# Designing a minibinder for immunity protein Imm1

Our target was immunity protein Imm1 from Saccharothrix ecbatanensis, possibly a single domain of it. Its binding site combined a strand, a helix and nearby loops.

Target sequence: MDHTEWETMMYVGDSEFRVTQEGPHPNHQLRVSVRPAYGFAALNYMDQEDPHLTIANSYNPIRPVPDVDLIFSGSTGTVFPRTAAISIVDARSALVEWLMTRKRPSCIQWRPYDAY

The starting minibinder, 94 residues long: SFIIDAYPDEDKDENGNTVITIILYVNYDEDENEETVIEFLKEVVKDIMEAAGIPYDESEPPFSFAISSEQDGKTFTQTFLAIKGNIWIIIIIR

The predicted pose of the binder on its target:
Amino acid sequence: MDHTEWETMMYVGDSEFRVTQEGPHPNHQLRVSVRPAYGFAALNYMDQEDPHLTIANSYNPIRPVPDVDLIFSGSTGTVFPRTAAISIVDARSALVEWLMTRKRPSCIQWRPYDAY
Amino acid sequence: SFIIDAYPDEDKDENGNTVITIILYVNYDEDENEETVIEFLKEVVKDIMEAAGIPYDESEPPFSFAISSEQDGKTFTQTFLAIKGNIWIIIIIR
């Protein structure tokens, strides 16, 4: 393993993580699924410290919904709802905002995620 | 297509200062090529540097990509370090 890749890999208990019987879990996670050929992406954001919107998908208010499936999980083959498909430009802006703030990006709209 | 899973990470440096590292795990399928993923990530880094007010010289970018494919022939790891105070960004492509 490259030393520079992993020198900061330790997780410690604080607002960024919670500890359960199964071990430490991140309190914040962002997933971005991108289909460059179609020009669309979708995001899922988990924030265990936000009781009003703990898990959310990106939301595209424009109708008709984009005719594109974005993979949510490669191992299960599940896809995002098509209402989650937004432009790659907007998805990139959201990713940048999260990287800079570590807060749910405000530059896009979100809707609750159904975990099943 | 490709998927980015982004996680924050917190640690201490050798002086005890808090360091926040954001790790990006990137996975892409057989229909996607590595160059497309890299170009997307380069735009993300460029946007971060602009937002942070860090000068960006396109001929001498302040980041590099490292490939650690020796352990997995087809998988490579890209490391980008964007130092702004105590924040680092590490990119891992699997």
């Amino acid at each position: 393993m490259d030393h520079t890749e992993w020198e900061t890999m330790m997780y410690v208990g604080d607002s960024e993580f919670r500890v359960t019987q199964e071990g430490p879990h991140p309190n914040h996670q962002l997933r971005v699924s991108v289909r460059p050929a179609y020009g669309f992406a979708a995001l899922n954001y988990m924030d265990q410290e936000d009781p009003h919107l703990t898990i959310a998908n990106s939301y595209n208010p424009i109708r008709p919904v984009p005719d594109v499936d974005l993979i949510f999980s490669g191992s299960t083959g599940t896809v995002f709802p098509r209402t989650a498909a937004i432009s790659i430009v907007d998805a990139r802006s959201a990713l940048v905002e999260w990287l800079m703030t570590r807060k749910r990006p405000s530059c896009i709209q979100w809707r609750p995620y159904d975990a099943y | 297509s490709f998927i980015i899973d982004a996680y924050p990470d917190e640690d201490k440096d050798e002086n005890g200062n808090t360091v926040i590292t954001i790790i990006l795990y990137v996975n892409y399928d057989e229909d996607e090529n590595e160059e497309t993923v890299i170009e997307f990530l380069k735009e993300v880094v460029k946007d971060i540097m602009e937002a942070a007010g860090i000068p960006y010289d396109e001929s001498e970018p302040p980041f590099s990509f490292a490939i650690s494919s020796e352990q997995d022939g087809k998988t490579f790891t890209q490391t980008f370090l964007a130092i702004k105070g105590n924040i680092w960004i590490i990119i891992i492509i699997r």

At the outset, the binder's first strand paired with the target strand spanning H28 to R35, and its helix lay against the target helix spanning I88 to M100. Every structure and outcome here came from computation, with no affinity ever measured. A script chose the changes, applying each set to the running best.

## Trial 1: Y25N

After Y25N, the binder was predicted to hold the target more tightly than the running best, then the starting design. This second-strand tyrosine had rested on target W6, whereas asparagine made no lasting contact. The binder shifted, bringing its P8 and E10 against target F17, so the benefit may have come from repositioning. We carried Y25N forward.

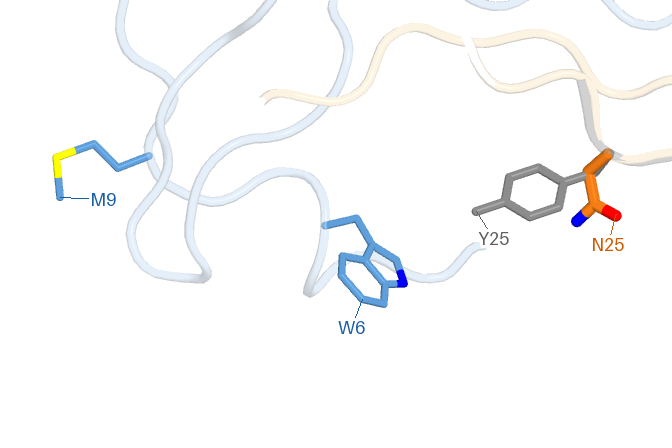
Y25N beside target W6 and M9, with the old side chain gray, the new one orange and target residues blue. Dashes in these pictures mark polar contacts in a single prediction; the description keeps to bonds found in a majority of the models.

## Trial 2: F2K, I3V, D9V

Benchmarked against the running best, the F2K, I3V, D9V variant ranked far lower for predicted binding. In the first strand, F2 had touched target V34 and P36, I3 had met R31, S33 and I71, and D9 had grazed F17. The variant had no reliable placement. Burying a charged lysine could be costly, but no change was isolated.

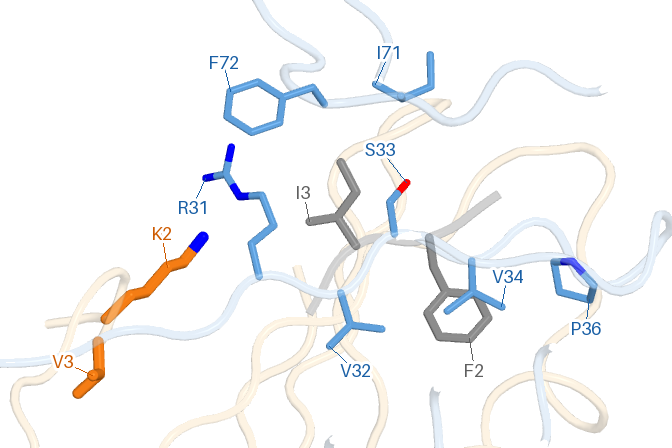
F2K and I3V overlaid on the earlier pose, near target R31, S33, V34, P36 and I71.

## Trial 3: L81I

The binder bearing L81I underperformed the running best in the predictions. Neither side chain at this fourth-strand position kept contact with the target. The binder moved, and its P8 and E10 left target F17, suggesting an indirect effect through the binder's own packing.

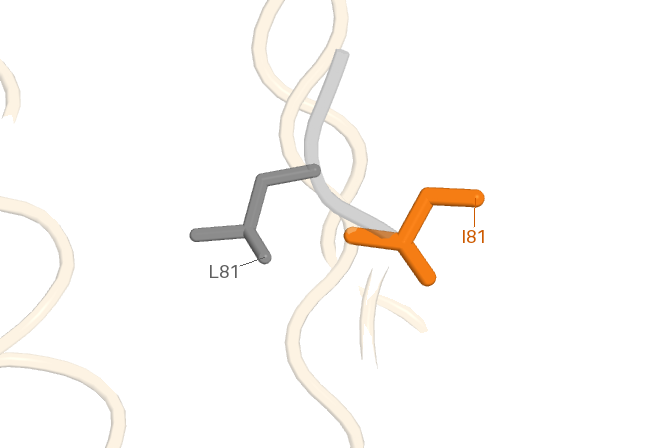
L81I, with no target residue near enough to draw.

## Trial 4: I3T

After I3T, the binder was expected to grip more loosely than the running best. Isoleucine had reached target R31, S33 and I71; threonine kept only S33, and the pose shifted. The smaller, polar side chain apparently covered this patch less well.

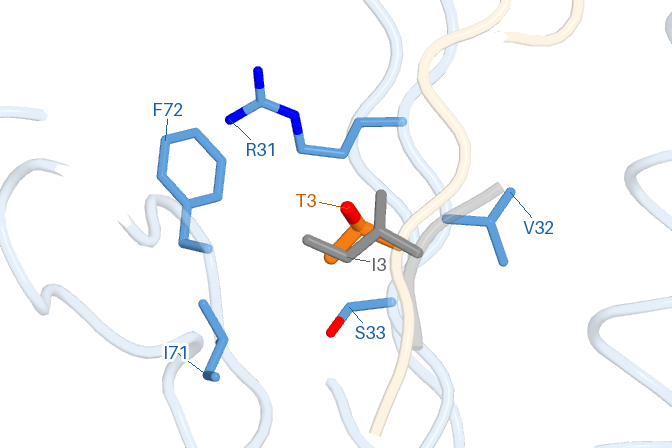
I3T near target R31, S33 and I71.

## Trial 5: A6N

Set against the running best, A6N ranked far lower for computed binding. This first-strand alanine had nestled against target W98 while its backbone hydrogen-bonded to L30. Asparagine kept neither contact, and the binder adopted a different pose. A larger, polar group probably fitted this snug spot poorly.

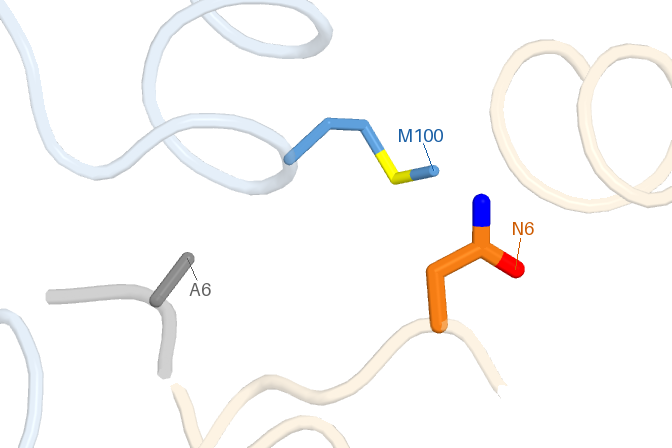
A6N near target M100, with the old binder overlaid on the new pose.

## Trial 6: D5N

The binder bearing D5N was predicted to perform like the running best. Its first-strand salt bridge to target R31 became a hydrogen bond, so a neutral partner seemed sufficient for that arginine. We kept D5.

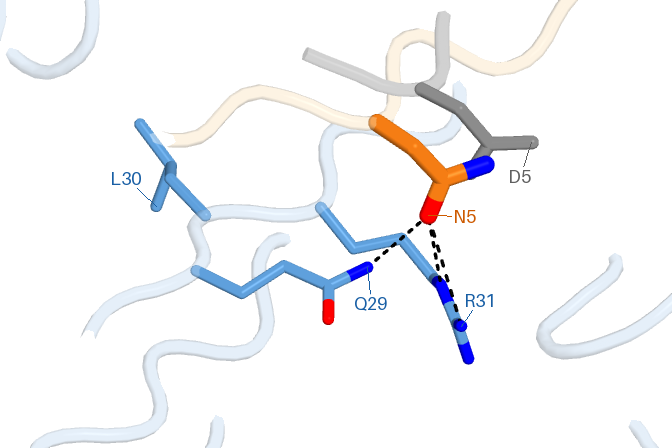
D5N beside target Q29, L30 and R31.

## Trial 7: P8A, F80V, I83L

After P8A, F80V and I83L, the modelled binder held on more tightly than the running best. P8 had touched target F17, P26, H28 and W98; alanine instead met W98 and R102. In the fourth strand, position 80 stayed off the target and position 83 lost a glancing contact with M100. Elsewhere, binder I20 reached target R102 and binder A51 reached target M100.

Removing proline may have relaxed the first strand, although credit belonged to the three changes together. We carried all three forward.

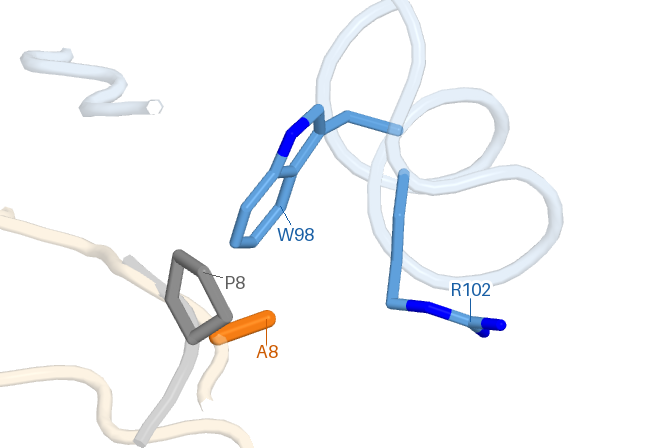
P8A near target W98 and R102, with the old binder overlaid on the new pose.

## Trial 8: I3T

Compared with the new running best, I3T ranked lower for predicted binding. Once again, threonine kept target S33 but lost R31 and I71. The shifted binder gained a salt bridge from its E10 to target R102, which apparently did not compensate.

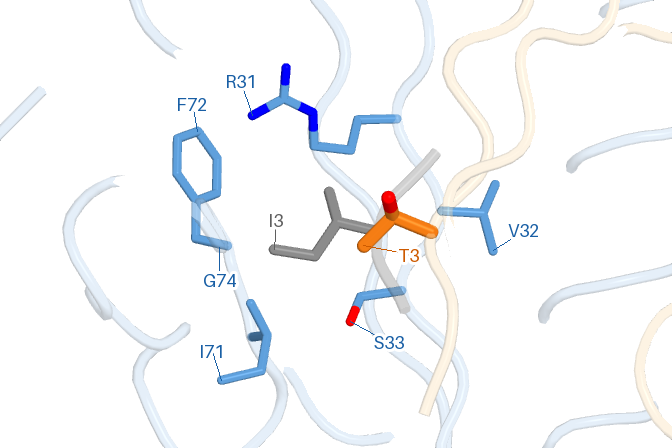
I3T beside target R31, S33, I71 and F72.

## Trial 9: Y28K, A51K, L81I

The binder bearing Y28K, A51K and L81I was computed to underperform the running best. On the binder's helix, lysine 51 retained alanine's contact with target M100 and added V96. Strand positions 28 and 81 stayed clear of the target. L81I had already been unfavorable alone, so we could not blame either lysine.

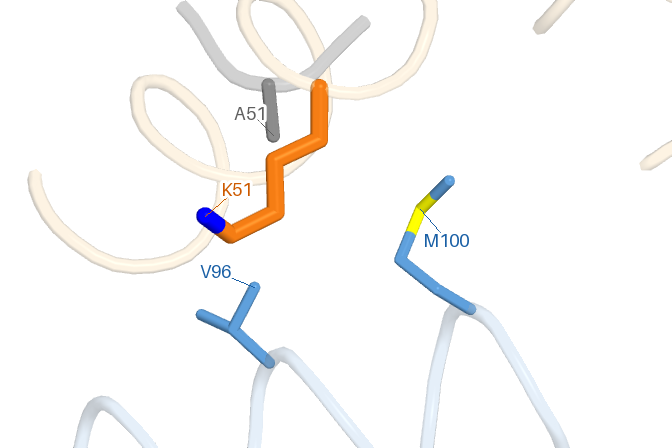
A51K beside target V96 and M100.

## Trial 10: D47S

After D47S, the predicted hold was far looser than that of the running best. Serine preserved this helix position's contact with target V96, but the salt bridge to R92 vanished and the pose shifted. That charge pair probably helped anchor the two helices.

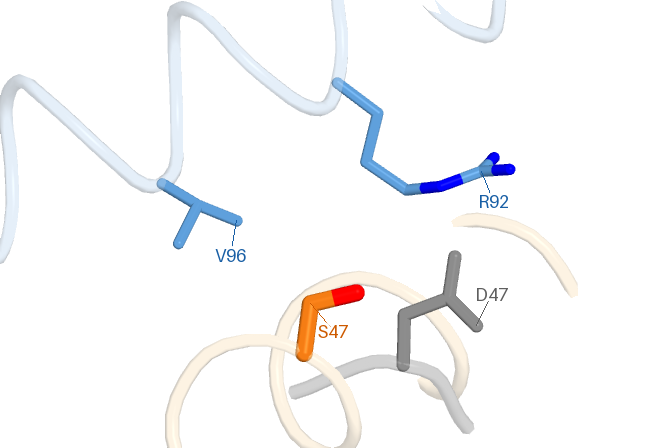
D47S near target R92 and V96.

## Trial 11: D5E, D29A, N86Y

Benchmarked against the running best, the D5E, D29A, N86Y variant ranked far lower for modelled binding. Glutamate kept the salt bridge to target R31, although binder I3 lost touch with that arginine. In the binder's loops, position 29 still grazed target I71 and position 86 remained off the interface. These small differences left the drop unexplained.

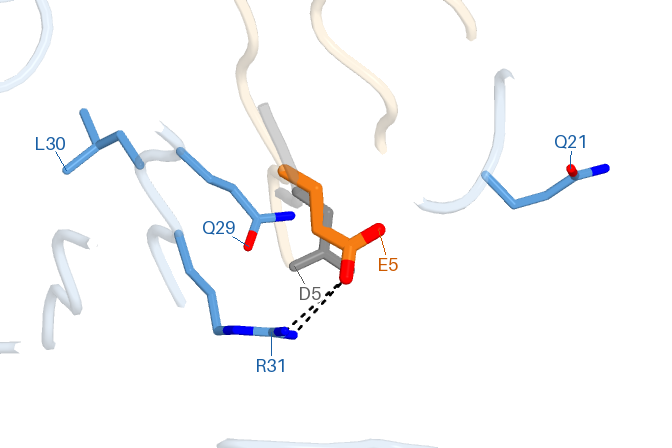
D5E near target Q21, Q29 and R31.

## Trial 12: E10A

The binder bearing E10A fell short of the running best in predicted binding. Neither residue at this first-strand position had a persistent target contact. Binder I22 lost target R102, but the contacts offered no clear cause.

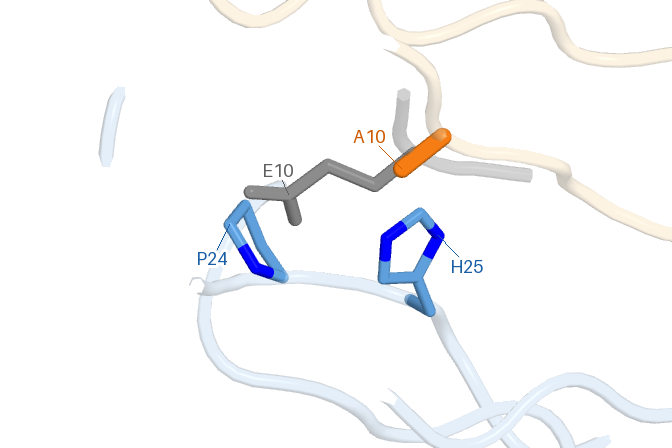
E10A near target P24 and H25, with the old binder overlaid on the new pose.

## Trial 13: I48Q

After I48Q, the binder was expected to hold on far more loosely than the running best. Isoleucine had reached from the binder's helix to target V96 and L99; glutamine kept only L99. A polar amide was probably a poor substitute on this greasy surface.

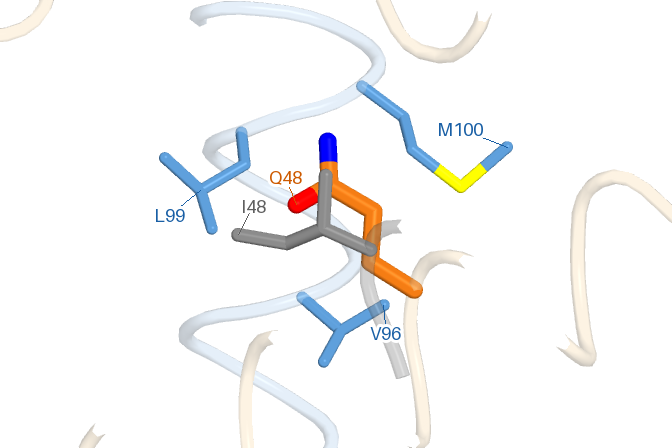
I48Q against target V96, L99 and M100.

## Trial 14: W88N

The W88N variant ranked about level with the running best for predicted binding. Neither side chain at this fifth-strand position engaged the target steadily. Binder I22 lost target R102 here too, so that recurring loss seemed a weak explanation for other outcomes. We kept W88.

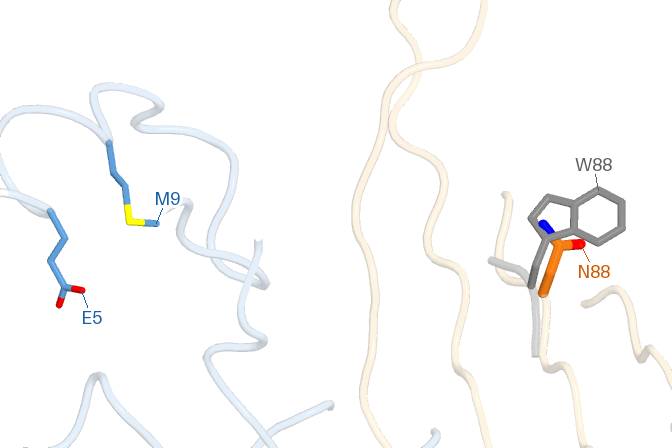
W88N near target E5 and M9.

## Trial 15: E10A, V19I, I87L

The binder bearing E10A, V19I and I87L greatly underperformed the running best in the calculations. Strand positions 10 and 19 had no stable target contact before or after, and position 87, in the fifth strand, lost a faint touch on target R102. E10A may have contributed, but the contacts did not explain so large a decline.

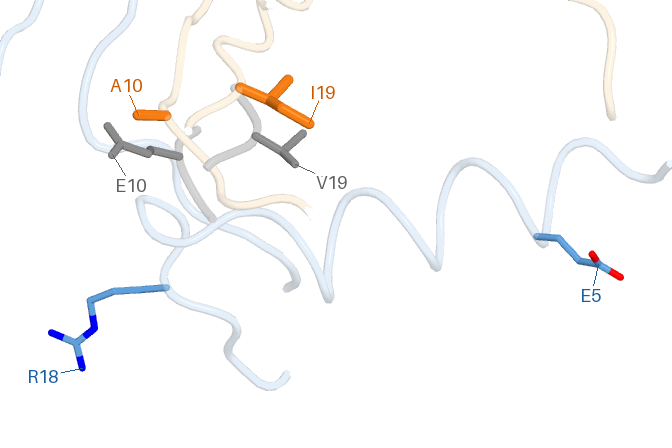
E10A and V19I, with target E5 and R18.

## Trial 16: F40L, E43V, I90V

After F40L, E43V and I90V, the computed grip was far looser than that of the running best. On the binder's helix, F40 had covered target I88 and R92, whereas leucine met V34 as the pose shifted. Valine 43 still touched R92 but offered it no opposite charge, and strand position 90 stayed off the target. Losing either the ring or the acid could have mattered.

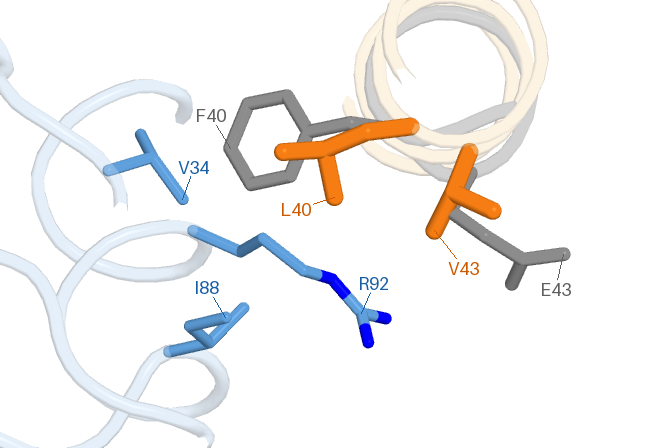
F40L and E43V near target V34, I88 and R92, with the old binder overlaid on the new pose.

## Trial 17: F2V, E10I, I48M

Against the running best, the F2V, E10I, I48M variant ranked far lower for predicted binding. Valine preserved F2's contacts with target V34 and P36, and isoleucine 10 newly grazed R102, as the binder shifted. Methionine 48, like glutamine earlier, kept target L99 but lost V96. That parallel suggested shape mattered alongside greasiness, though the changes were not separated.

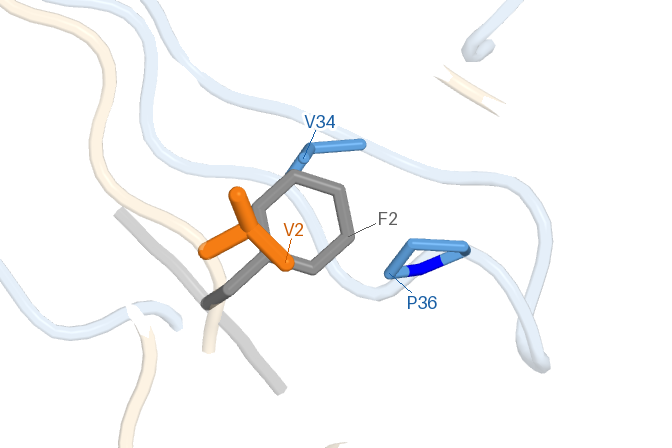
F2V beside target V34 and P36.

## Trial 18: A6I

The binder bearing A6I was predicted to perform far below the running best. Isoleucine retained the backbone bond to target L30 and the contact with W98, and added packing on L30 and L95. However, the binder shifted, and its I22 left target W98. Since polar and hydrophobic replacements both fared badly, size was the likely problem.

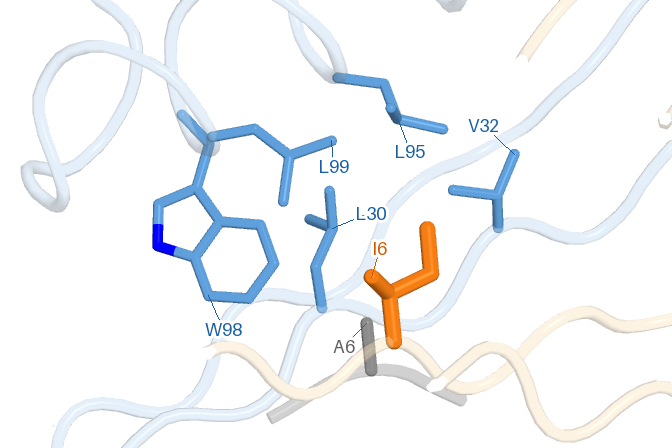
A6I among target L30, V32, L95, W98 and L99.

## What this target wants

The overall best came from trial 7. It carried Y25N, P8A, F80V and I83L, had a confidently modelled interface, and ranked far above the start for predicted binding.

Final sequence: SFIIDAYADEDKDENGNTVITIILNVNYDEDENEETVIEFLKEVVKDIMEAAGIPYDESEPPFSFAISSEQDGKTFTQTVLALKGNIWIIIIIR

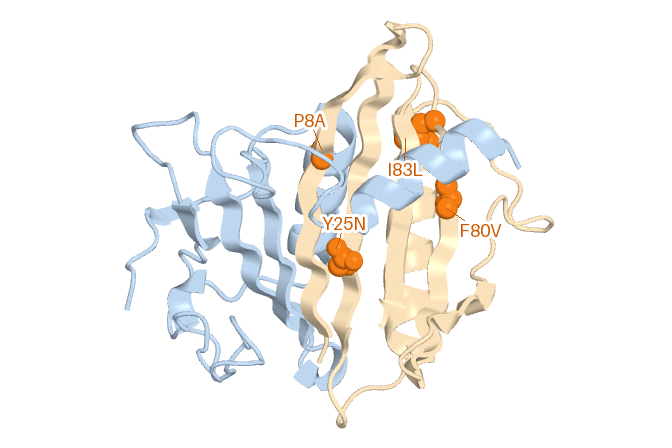
The final complex, with the target pale blue, the binder pale orange and side chains differing from the start as orange spheres.

The predictions favored a binder strand whose positions 2, 4 and 6 made backbone hydrogen bonds to target V34, V32 and L30. Along it, they favored hydrophobic isoleucine at 3, reaching target I71, and small alanine at 6, against target W98. Aspartate or asparagine at 5 served target R31.

On the binder's helix, they favored an acid at 47 for target R92 and a branched hydrophobe at 48 for target V96 and L99. The evidence for F2, A8, F40 and E43 was weaker, coming only from grouped changes.

The predictions argued against enlarging position 6, putting polar groups at 3 or 48, or removing the charge at 47. They also warned against assuming that residues without target contacts, such as binder E10 and L81, were free to change.